User: The target is pyrimidine/purine nucleoside phosphorylase from Leptonema illini.

Target sequence: MEHFDNVRLVPKANIYDGGKCVSHTFYSEDWKKKTAGVMFPATHHFNTEEPERMDVIEGQCRVRLAGETDWKEYQKGEFFDVPGHSSFDIEIIETMHYICHFG

Starting nanobody: QVQLQESGGGLVQAGGSLRLSCAASGTTLSKEDVGWYRQAPGKERELVAGIDTEGYPYYADSVKGRFTISRDNAKNTVYLQMNSLKPEDTAVYYCAVEEFSEDSPHGGKKYWGQGTQVTVSS

Backbone model:
Amino acid sequence: MEHFDNVRLVPKANIYDGGKCVSHTFYSEDWKKKTAGVMFPATHHFNTEEPERMDVIEGQCRVRLAGETDWKEYQKGEFFDVPGHSSFDIEIIETMHYICHFG
Amino acid sequence: QVQLQESGGGLVQAGGSLRLSCAASGTTLSKEDVGWYRQAPGKERELVAGIDTEGYPYYADSVKGRFTISRDNAKNTVYLQMNSLKPEDTAVYYCAVEEFSEDSPHGGKKYWGQGTQVTVSS
């Protein structure tokens, strides 16, 4: 599990779905955009602009990418990638803590 | 709708200066993270300078000490003062903001200006 030192943390939170998904944006030393967030039990749909890697830090989810019919489960220590200019559905089975890498 | 308009680009000799402006409508720049990016031919677009909602600036190593980002809240405009320009600074310069809402893509929606050309001759 990775931790981040010497980051630029954006204090304003990102709020989705009435508070069921919340995160903070932060930037690593190379100005690479990331978010640290929590998704509570619900099903969410997200569109993507940049490609994303979602690292599951705690909890459990299942994910269905655009154009796919099957759901794949992910838990602590696992990750999934989403293409840019696409979308995914995510069902949170157990409150998920995550790190998202953009770009 | 968010719209960004860059201006201030042009042709300048090495060692010269230019000041780029990014004027915004449809958003309040003091409430957003604002970045200046550049893209040289055949290269990826790269962040050059940024300013957060608290006014803290960031600069890429290649421009530190030469470029200064600033914001004029009354004019809803962000500036990039570029001094001691080098031929390597030749690129199209873009400003961008990232806006979050529940309807945004995951990670927010980035809005770009049209870009302004900066050409530095030797």
């Amino acid at each position: 599990m990775e931790h981040f030192d010497n980051v630029r943390l954006v204090p304003k939170a990102n709020i989705y779905d009435g508070g069921k998904c919340v995160s903070h944006t932060f930037y690593s030393e190379d100005w690479k955009k990331k978010t640290a967030g929590v998704m509570f039990p619900a099903t969410h749909h997200f569109n993507t602009e940049e490609p994303e890697r979602m690292d599951v830090i705690e909890g459990q989810c299942r994910v269905r990418l655009a154009g796919e019919t099957d759901w794949k489960e992910y838990q602590k220590g696992e990750f999934f990638d989403v293409p840019g200019h696409s979308s995914f559905d995510i069902e949170i089975i157990e409150t998920m803590h995550y790190i998202c890498h953009f770009g | 709708q968010v719209q960004l308009q860059e201006s201030g680009g042009g042709l300048v000799q090495a060692g010269g200066s230019l000041r780029l402006s990014c004027a915004a409508s449809g958003t309040t720049l003091s409430k957003e993270d604002v970045g200046w990016y550049r893209q040289a031919p055949g290269k990826e677009r790269e962040l050059v300078a940024g300013i957060d909602t608290e006014g803290y600036p960031y600069y890429a190593d290649s421009v530190k000490g030469r470029f200064t980002i600033s914001r004029d809240n009354a004019k809803n405009t962000v500036y990039l003062q570029m001094n001691s320009l080098k031929p390597e600074d030749t690129a199209v310069y873009y400003c961008a903001v990232e806006e979050f809402s529940e309807d945004s893509p995951h990670g927010g929606k980035k809005y770009w200006g049209q870009g302004t050309q900066v050409t530095v001759s030797s």

Model: All structures and binding outcomes here are computed, not measured.

User: Numbering each chain sequentially, the first trial changes the binder's glutamate 99 to methionine, histidine 106 to phenylalanine and glycine 108 to leucine. What happens?

Model: In CDR3, Glu99 has no steady contact and Gly108 hardly any, while His106 packs among target Tyr16, Phe46 and Met54 and hydrogen-bonds to Asn47, Glu52 and Tyr98. Predicted binding is improved, making this the reference for subsequent mutations. The pose shifts: Phe106 nestles among target Met39, Phe46, Met54, Phe88, Tyr98 and Cys100, and Leu108 lies against Lys33 and Phe102, bonding backbone to backbone with Glu50. Met99 makes no steady contact. Burying hydrophobic surface probably helps, though no mutation is isolated.

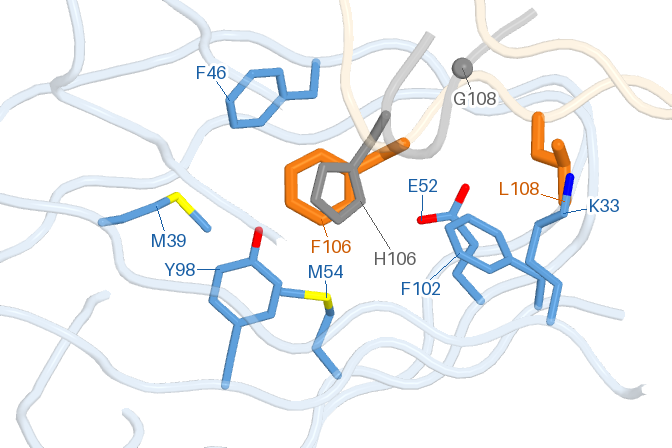
Histidine 106 to phenylalanine and glycine 108 to leucine, with old side chains gray, new ones orange and target residues, including Phe46 and Phe102, blue. The close-ups each come from a single predicted structure, whose polar contacts are dashed; the text follows the consensus of the predictions, so the two can differ.

User: What about serine 101 to leucine and serine 104 to asparagine?

Model: Ser101 grazes target Tyr16, and Ser104 hydrogen-bonds to target Asn47's backbone. The design ranks better and becomes the reference. Asn104 keeps that bond and adds packing on target Phe46, a plausible benefit, while Leu101 contributes little contact. Binder Asp33 switches its salt bridge from target Arg8 to Lys33.

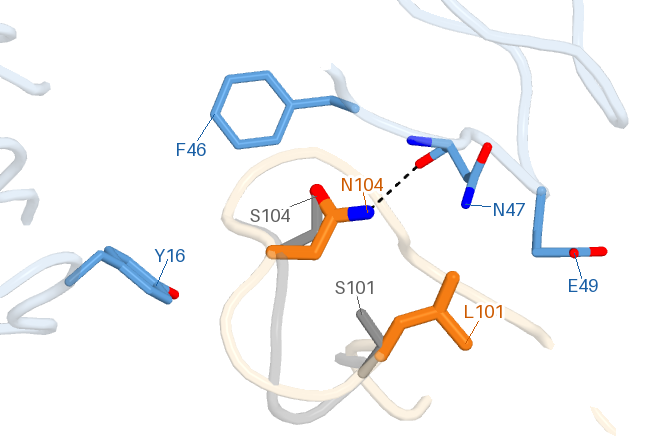
Serine 104 to asparagine and serine 101 to leucine, with target Phe46 and Asn47.

User: Glycine 50 to glutamate, asparagine 104 to tyrosine and leucine 108 to isoleucine?

Model: Gly50, in CDR2, brushes target Trp31; Asn104 holds Phe46 and Asn47; Leu108 touches Lys33, Glu50 and Phe102. The predicted loss is large. No reliable pose emerges, so crowding is only a guess.

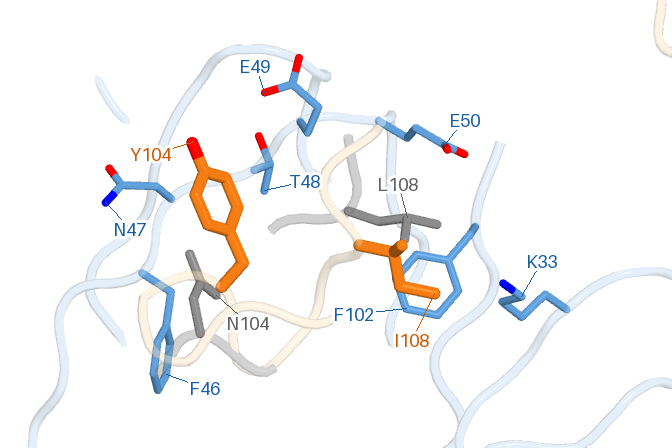
Leucine 108 to isoleucine and asparagine 104 to tyrosine, with target Phe46 and Phe102.

User: Phenylalanine 100 to leucine, asparagine 104 to tyrosine and leucine 108 to proline?

Model: Phe100 and Leu108 both rest on target Lys33 and Phe102, and Asn104 on Phe46. This ranks far worse. The binder cannot be placed confidently; proline, lacking an amide hydrogen, might disrupt the backbone pairing with target Glu50.

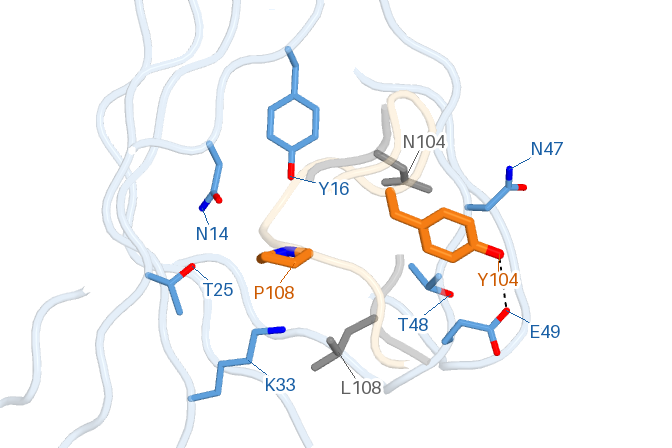
Asparagine 104 to tyrosine and leucine 108 to proline, with target Lys33 and Asn47.

User: Aspartate 33 to asparagine with leucine 108 to aspartate?

Model: Asp33, in CDR1, contacts target Tyr27, Trp31 and Lys33, while Leu108 lies against Glu50 and Phe102. Predicted binding is sharply reduced. The pose is uncertain, but asparagine cannot form a salt bridge, and Asp108 might repel target Glu50.

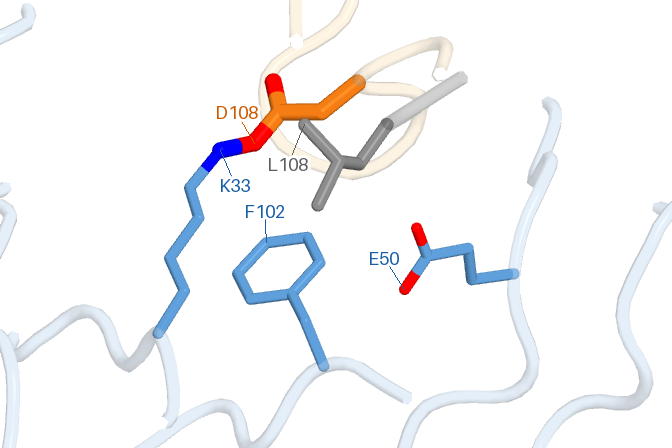
Leucine 108 to aspartate, with target Lys33, Glu50 and Phe102.

User: Valine 34 to phenylalanine, phenylalanine 100 to tryptophan and asparagine 104 to histidine?

Model: Val34 skims target Trp31, Phe100 touches Lys33 and Phe102, and Asn104 holds Phe46 and Asn47. The result is a poorer predicted binder. Phe34 adds no contact, Trp100 keeps only target Phe102, and His104 loses the Asn47 hydrogen bond, which may matter.

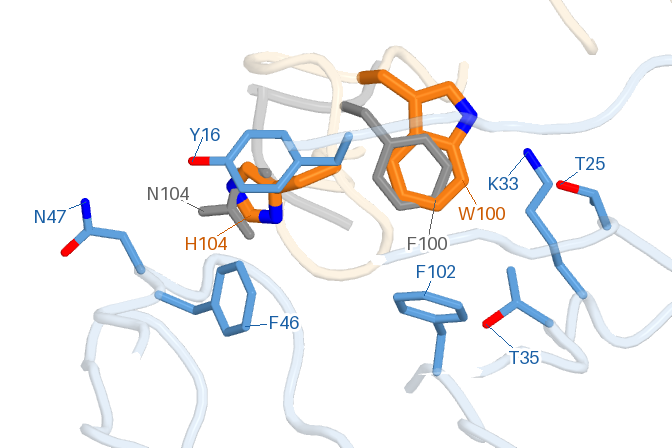
Asparagine 104 to histidine and phenylalanine 100 to tryptophan, with target Asn47 and Phe102.

User: Aspartate 52 to phenylalanine, phenylalanine 106 to tyrosine and leucine 108 to tyrosine?

Model: Asp52 forms a salt bridge with target Arg8, Phe106 fills the hydrophobic pocket around Phe46, and Leu108 covers Phe102. The design ranks much worse. Both tyrosines keep most contacts, but Phe52 only packs on target Arg8 and Tyr27. The lost charge pair and a hydroxyl in the pocket are possible costs.

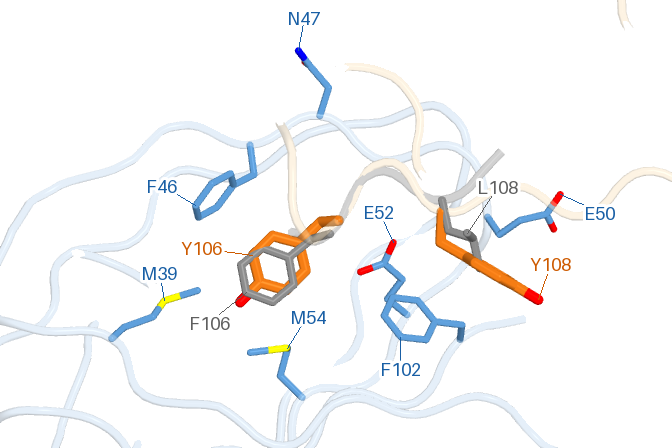
Phenylalanine 106 and leucine 108 to tyrosine, with target Phe46, Met54 and Phe102.

User: Isoleucine 51 to phenylalanine, phenylalanine 106 to methionine and leucine 108 to glutamate?

Model: Ile51 grazes target Trp31, Phe106 occupies the pocket, and Leu108 leans on Lys33 and Phe102. A large predicted loss follows. Phe51 makes no steady contact, and Met106 misses target Cys100. Glu108 gains a salt bridge with target Lys33, which perhaps cannot offset poorer hydrophobic packing.

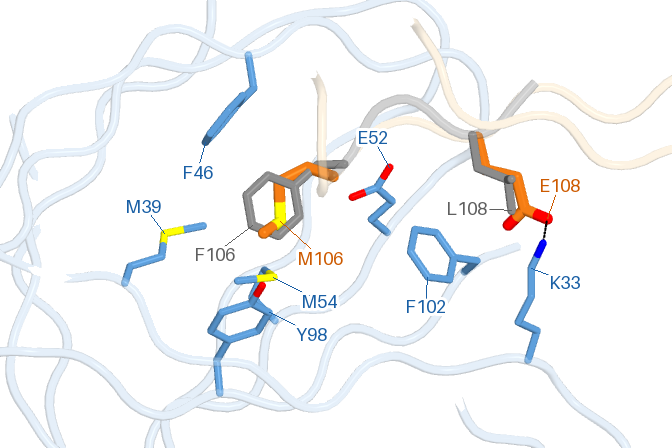
Phenylalanine 106 to methionine and leucine 108 to glutamate, with target Lys33 and Phe46.

User: Glycine 50 to isoleucine, tyrosine 58 to lysine and leucine 108 to proline?

Model: Gly50 borders target Trp31, Tyr58 packs against Asp30 and Trp31, and Leu108 pairs with Glu50's backbone. This is a far poorer predicted binder. With no dependable pose, the cause stays open.

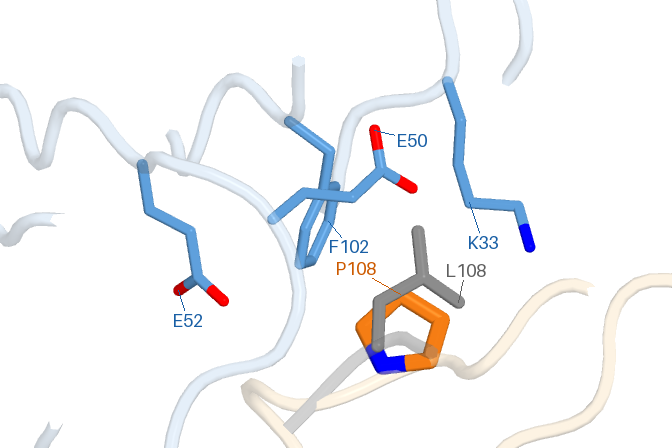
Leucine 108 to proline, with target Glu50 and Phe102.

User: Lysine 31 to glutamate, glutamate 32 to tyrosine and threonine 53 to serine?

Model: None of these CDR1 and CDR2 residues steadily touches the target. Predicted binding is improved, and all three mutations join the reference. The replacements make no steady contact either, but binder Lys110 gains a salt bridge with target Glu50, so the effect is probably indirect.

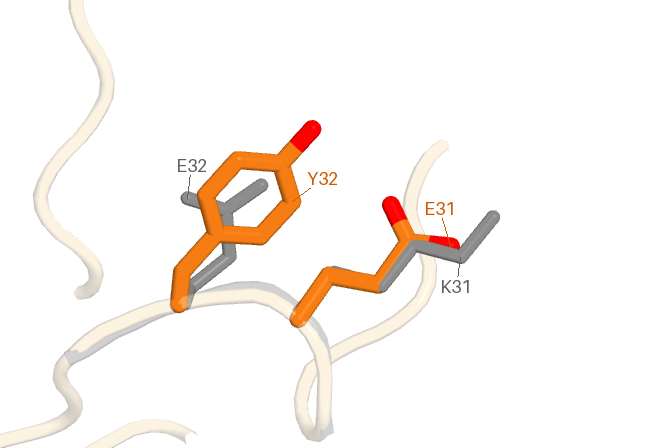
Lysine 31 to glutamate and glutamate 32 to tyrosine, with no target residue near enough to draw.

User: Tyrosine 56 to phenylalanine, asparagine 104 to phenylalanine and glycine 107 to asparagine?

Model: Tyr56 rests on target Arg8, Asn104 holds Phe46 and Asn47, and Gly107 lightly touches Asn47. Predicted binding is greatly reduced. Phe56 keeps its contact and Asn107 packs on target Asn47, but Phe104 loses both partners, and binder Asp103 and Lys110 lose their bonds. CDR3 probably sits less well.

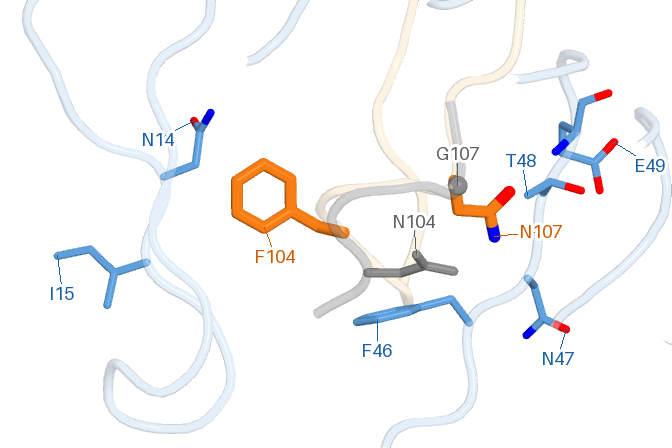
Asparagine 104 to phenylalanine and glycine 107 to asparagine, with target Phe46 and Asn47.

User: Glycine 50 to isoleucine, glutamate 98 to lysine and phenylalanine 106 to leucine?

Model: Gly50 adjoins target Trp31, Glu98 forms a salt bridge with Lys33, and Phe106 fills the pocket. It ranks far worse. No trustworthy pose results, though Lys98 might repel target Lys33 and leucine might underfill the pocket.

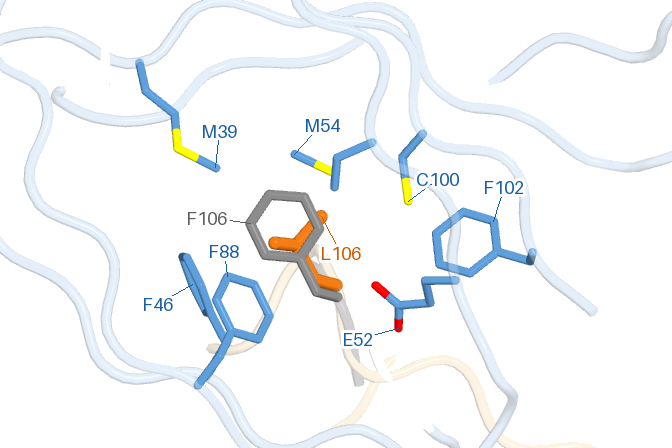
Phenylalanine 106 to leucine, with target Met39, Phe46 and Phe88.

User: Phenylalanine 100 to glutamate, proline 105 to phenylalanine and phenylalanine 106 to tyrosine?

Model: Phe100 touches target Phe102, Pro105 fits against Tyr16, Cys21 and Phe46, and Phe106 sits in the pocket. The predicted loss is large. The pose is unresolved, but altering three hydrophobic contacts could plausibly unseat the loop.

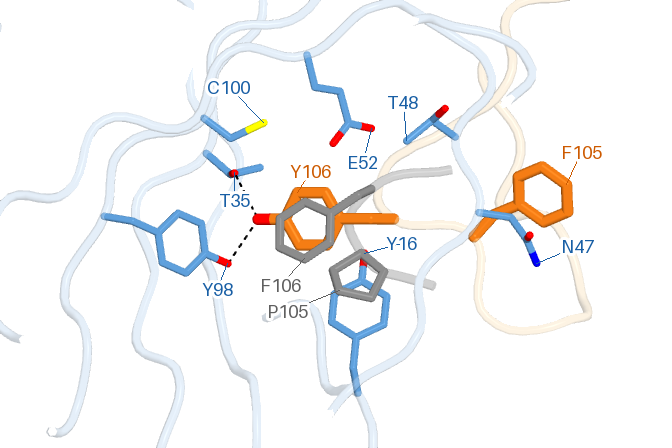
Phenylalanine 106 to tyrosine and proline 105 to phenylalanine, with target Tyr16 and Tyr98.

User: Isoleucine 51 to glutamate, glutamate 98 to aspartate and aspartate 103 to threonine?

Model: Ile51 skims target Trp31, Glu98 pairs with Lys33, and Asp103 hydrogen-bonds to Asp17's backbone. This is a much poorer predicted binder. Asp98 keeps its salt bridge, but Thr103 loses the hydrogen bond and binder Lys110 releases target Glu50. Charge at the typically buried position 51 may also unsettle the nanobody.

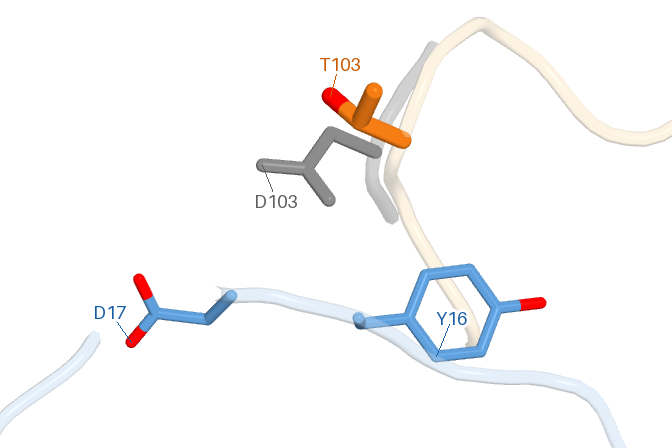
Aspartate 103 to threonine, with target Tyr16 and Asp17.

User: Isoleucine 51 to threonine, asparagine 104 to aspartate and proline 105 to arginine?

Model: Ile51 hardly touches the target, while Asn104 and Pro105 both meet its Phe46. Predicted binding is strongly reduced. No pose is convincing; charges may suit this aromatic surface poorly.

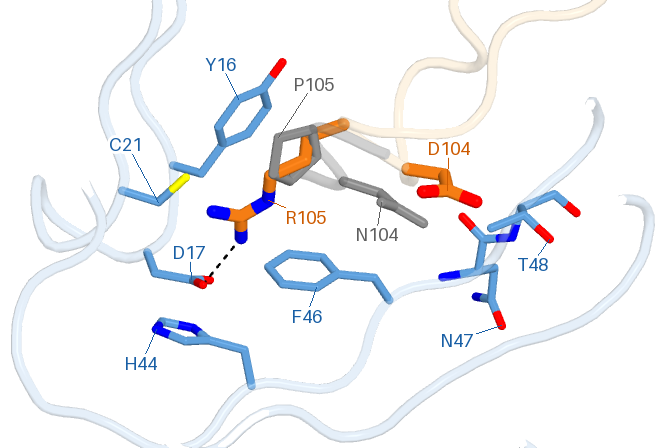
Proline 105 to arginine and asparagine 104 to aspartate, with target Tyr16 and Phe46.

User: Aspartate 33 to isoleucine and proline 105 to leucine?

Model: Asp33 bonds with target Tyr27 and Lys33, and Pro105 packs on Tyr16, Cys21 and Phe46. The pair ranks far worse. The pose shifts, Ile33 retains packing alone, and Leu105 moves onto target Thr48 and Glu49. Both the charge and proline's rigidity may be missed.

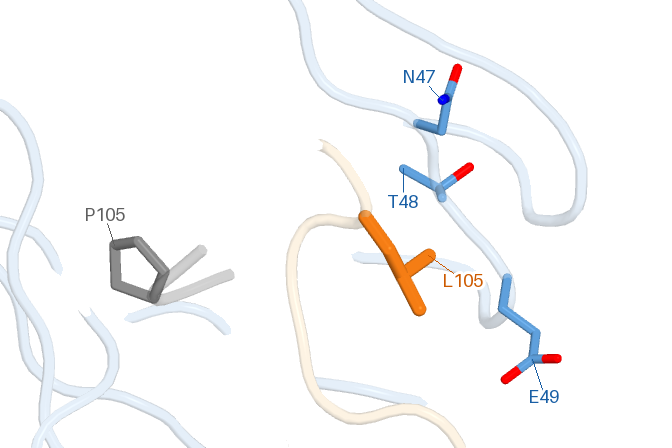
Proline 105 to leucine, with the old binder overlaid on the new pose beside target Thr48 and Glu49.

User: Tyrosine 56 to tryptophan, proline 105 to leucine and phenylalanine 106 to tryptophan?

Model: Tyr56 lies on target Arg8, Pro105 on Tyr16, Cys21 and Phe46, and Phe106 in the pocket. They bring a large predicted loss. Trp106 reaches more target residues, but Leu105 moves to Thr48, and binder Trp56 and Asp52 both lose Arg8. The bigger ring may come at its neighbors' expense.

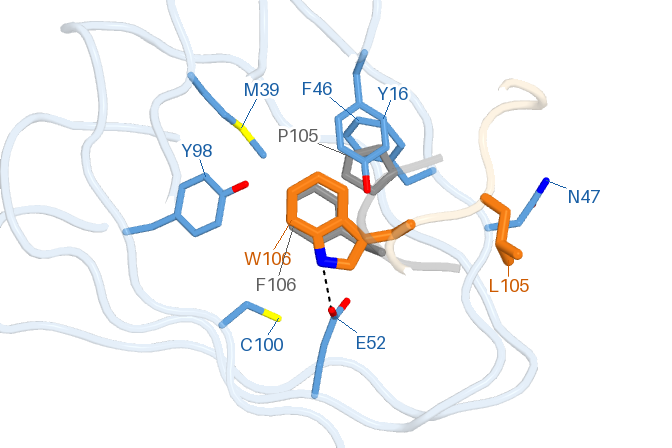
Phenylalanine 106 to tryptophan and proline 105 to leucine, with target Tyr16, Phe46 and Glu52.

User: Valine 34 to threonine, phenylalanine 100 to tryptophan and aspartate 103 to glycine?

Model: Val34 brushes target Trp31, Phe100 meets Phe102, and Asp103 bonds to Asp17. Predicted binding is reduced. Thr34 and Trp100 keep similar contacts, while Gly103 gives up the hydrogen bond and may loosen the loop.

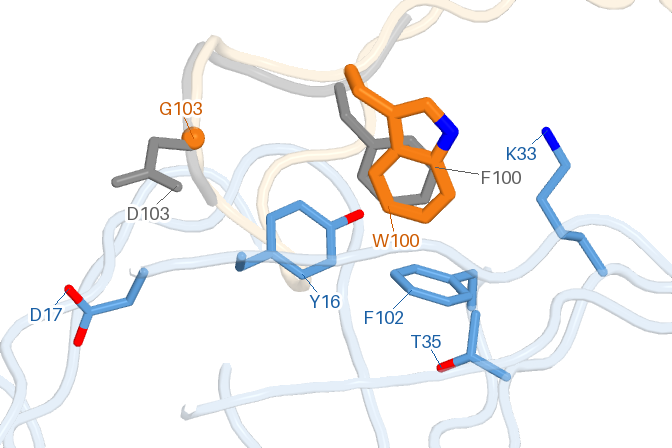
Phenylalanine 100 to tryptophan and aspartate 103 to glycine, with target Asp17 and Phe102.

User: Valine 34 to threonine, aspartate 52 to glutamine and glutamate 98 to aspartate?

Model: Val34 grazes target Trp31, while Asp52 and Glu98 pair with Arg8 and Lys33 respectively. The design ranks worse. Asp98 holds its partner, but Gln52 leaves target Arg8 for Tyr27 and binder Lys110 loses Glu50. Those missing salt bridges are a likely cost.

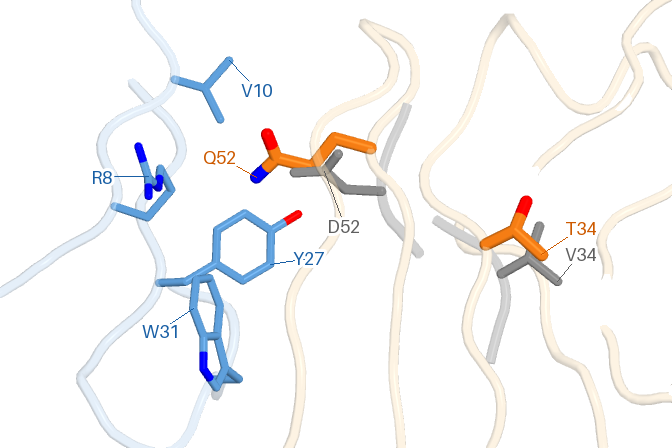
Aspartate 52 to glutamine and valine 34 to threonine, with target Arg8 and Tyr27.

User: Which design is best overall, and what does this target want?

Model: The reference combining the first, second and tenth trials ranks far better than the start, with a confidently predicted interface.

Final sequence: QVQLQESGGGLVQAGGSLRLSCAASGTTLSEYDVGWYRQAPGKERELVAGIDSEGYPYYADSVKGRFTISRDNAKNTVYLQMNSLKPEDTAVYYCAVEMFLEDNPFGLKKYWGQGTQVTVSS

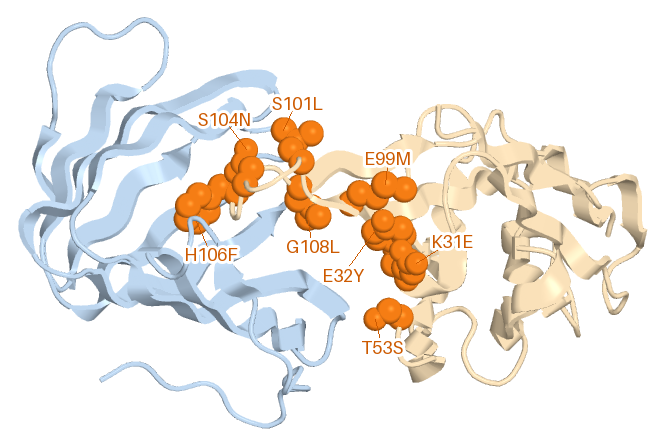
The final complex, with the target pale blue, the binder pale orange and side chains differing from the start as orange spheres.

The predictions favor a hydrophobic CDR3 core: Phe106 in the pocket of target Met39, Phe46, Met54, Phe88, Tyr98 and Cys100, Pro105 against Tyr16, and Leu108 and Phe100 on Phe102. Beside it, the small polar Asp103 and Asn104 bond to the target backbone at Asp17 and Asn47.

Around that core, they favor matched charges, with binder Asp33 and Glu98 facing target Lys33, Asp52 facing Arg8, and Lys110 facing Glu50. Binder Leu47 and Tyr58 cover target Trp31, and Tyr56 rests on Arg8.

They disfavor removing those charges, enlarging binder Gly50, putting rings at 104, or replacing Pro105, Phe106 or Leu108, even with similar side chains. Since every trial combines mutations, these preferences remain inferences.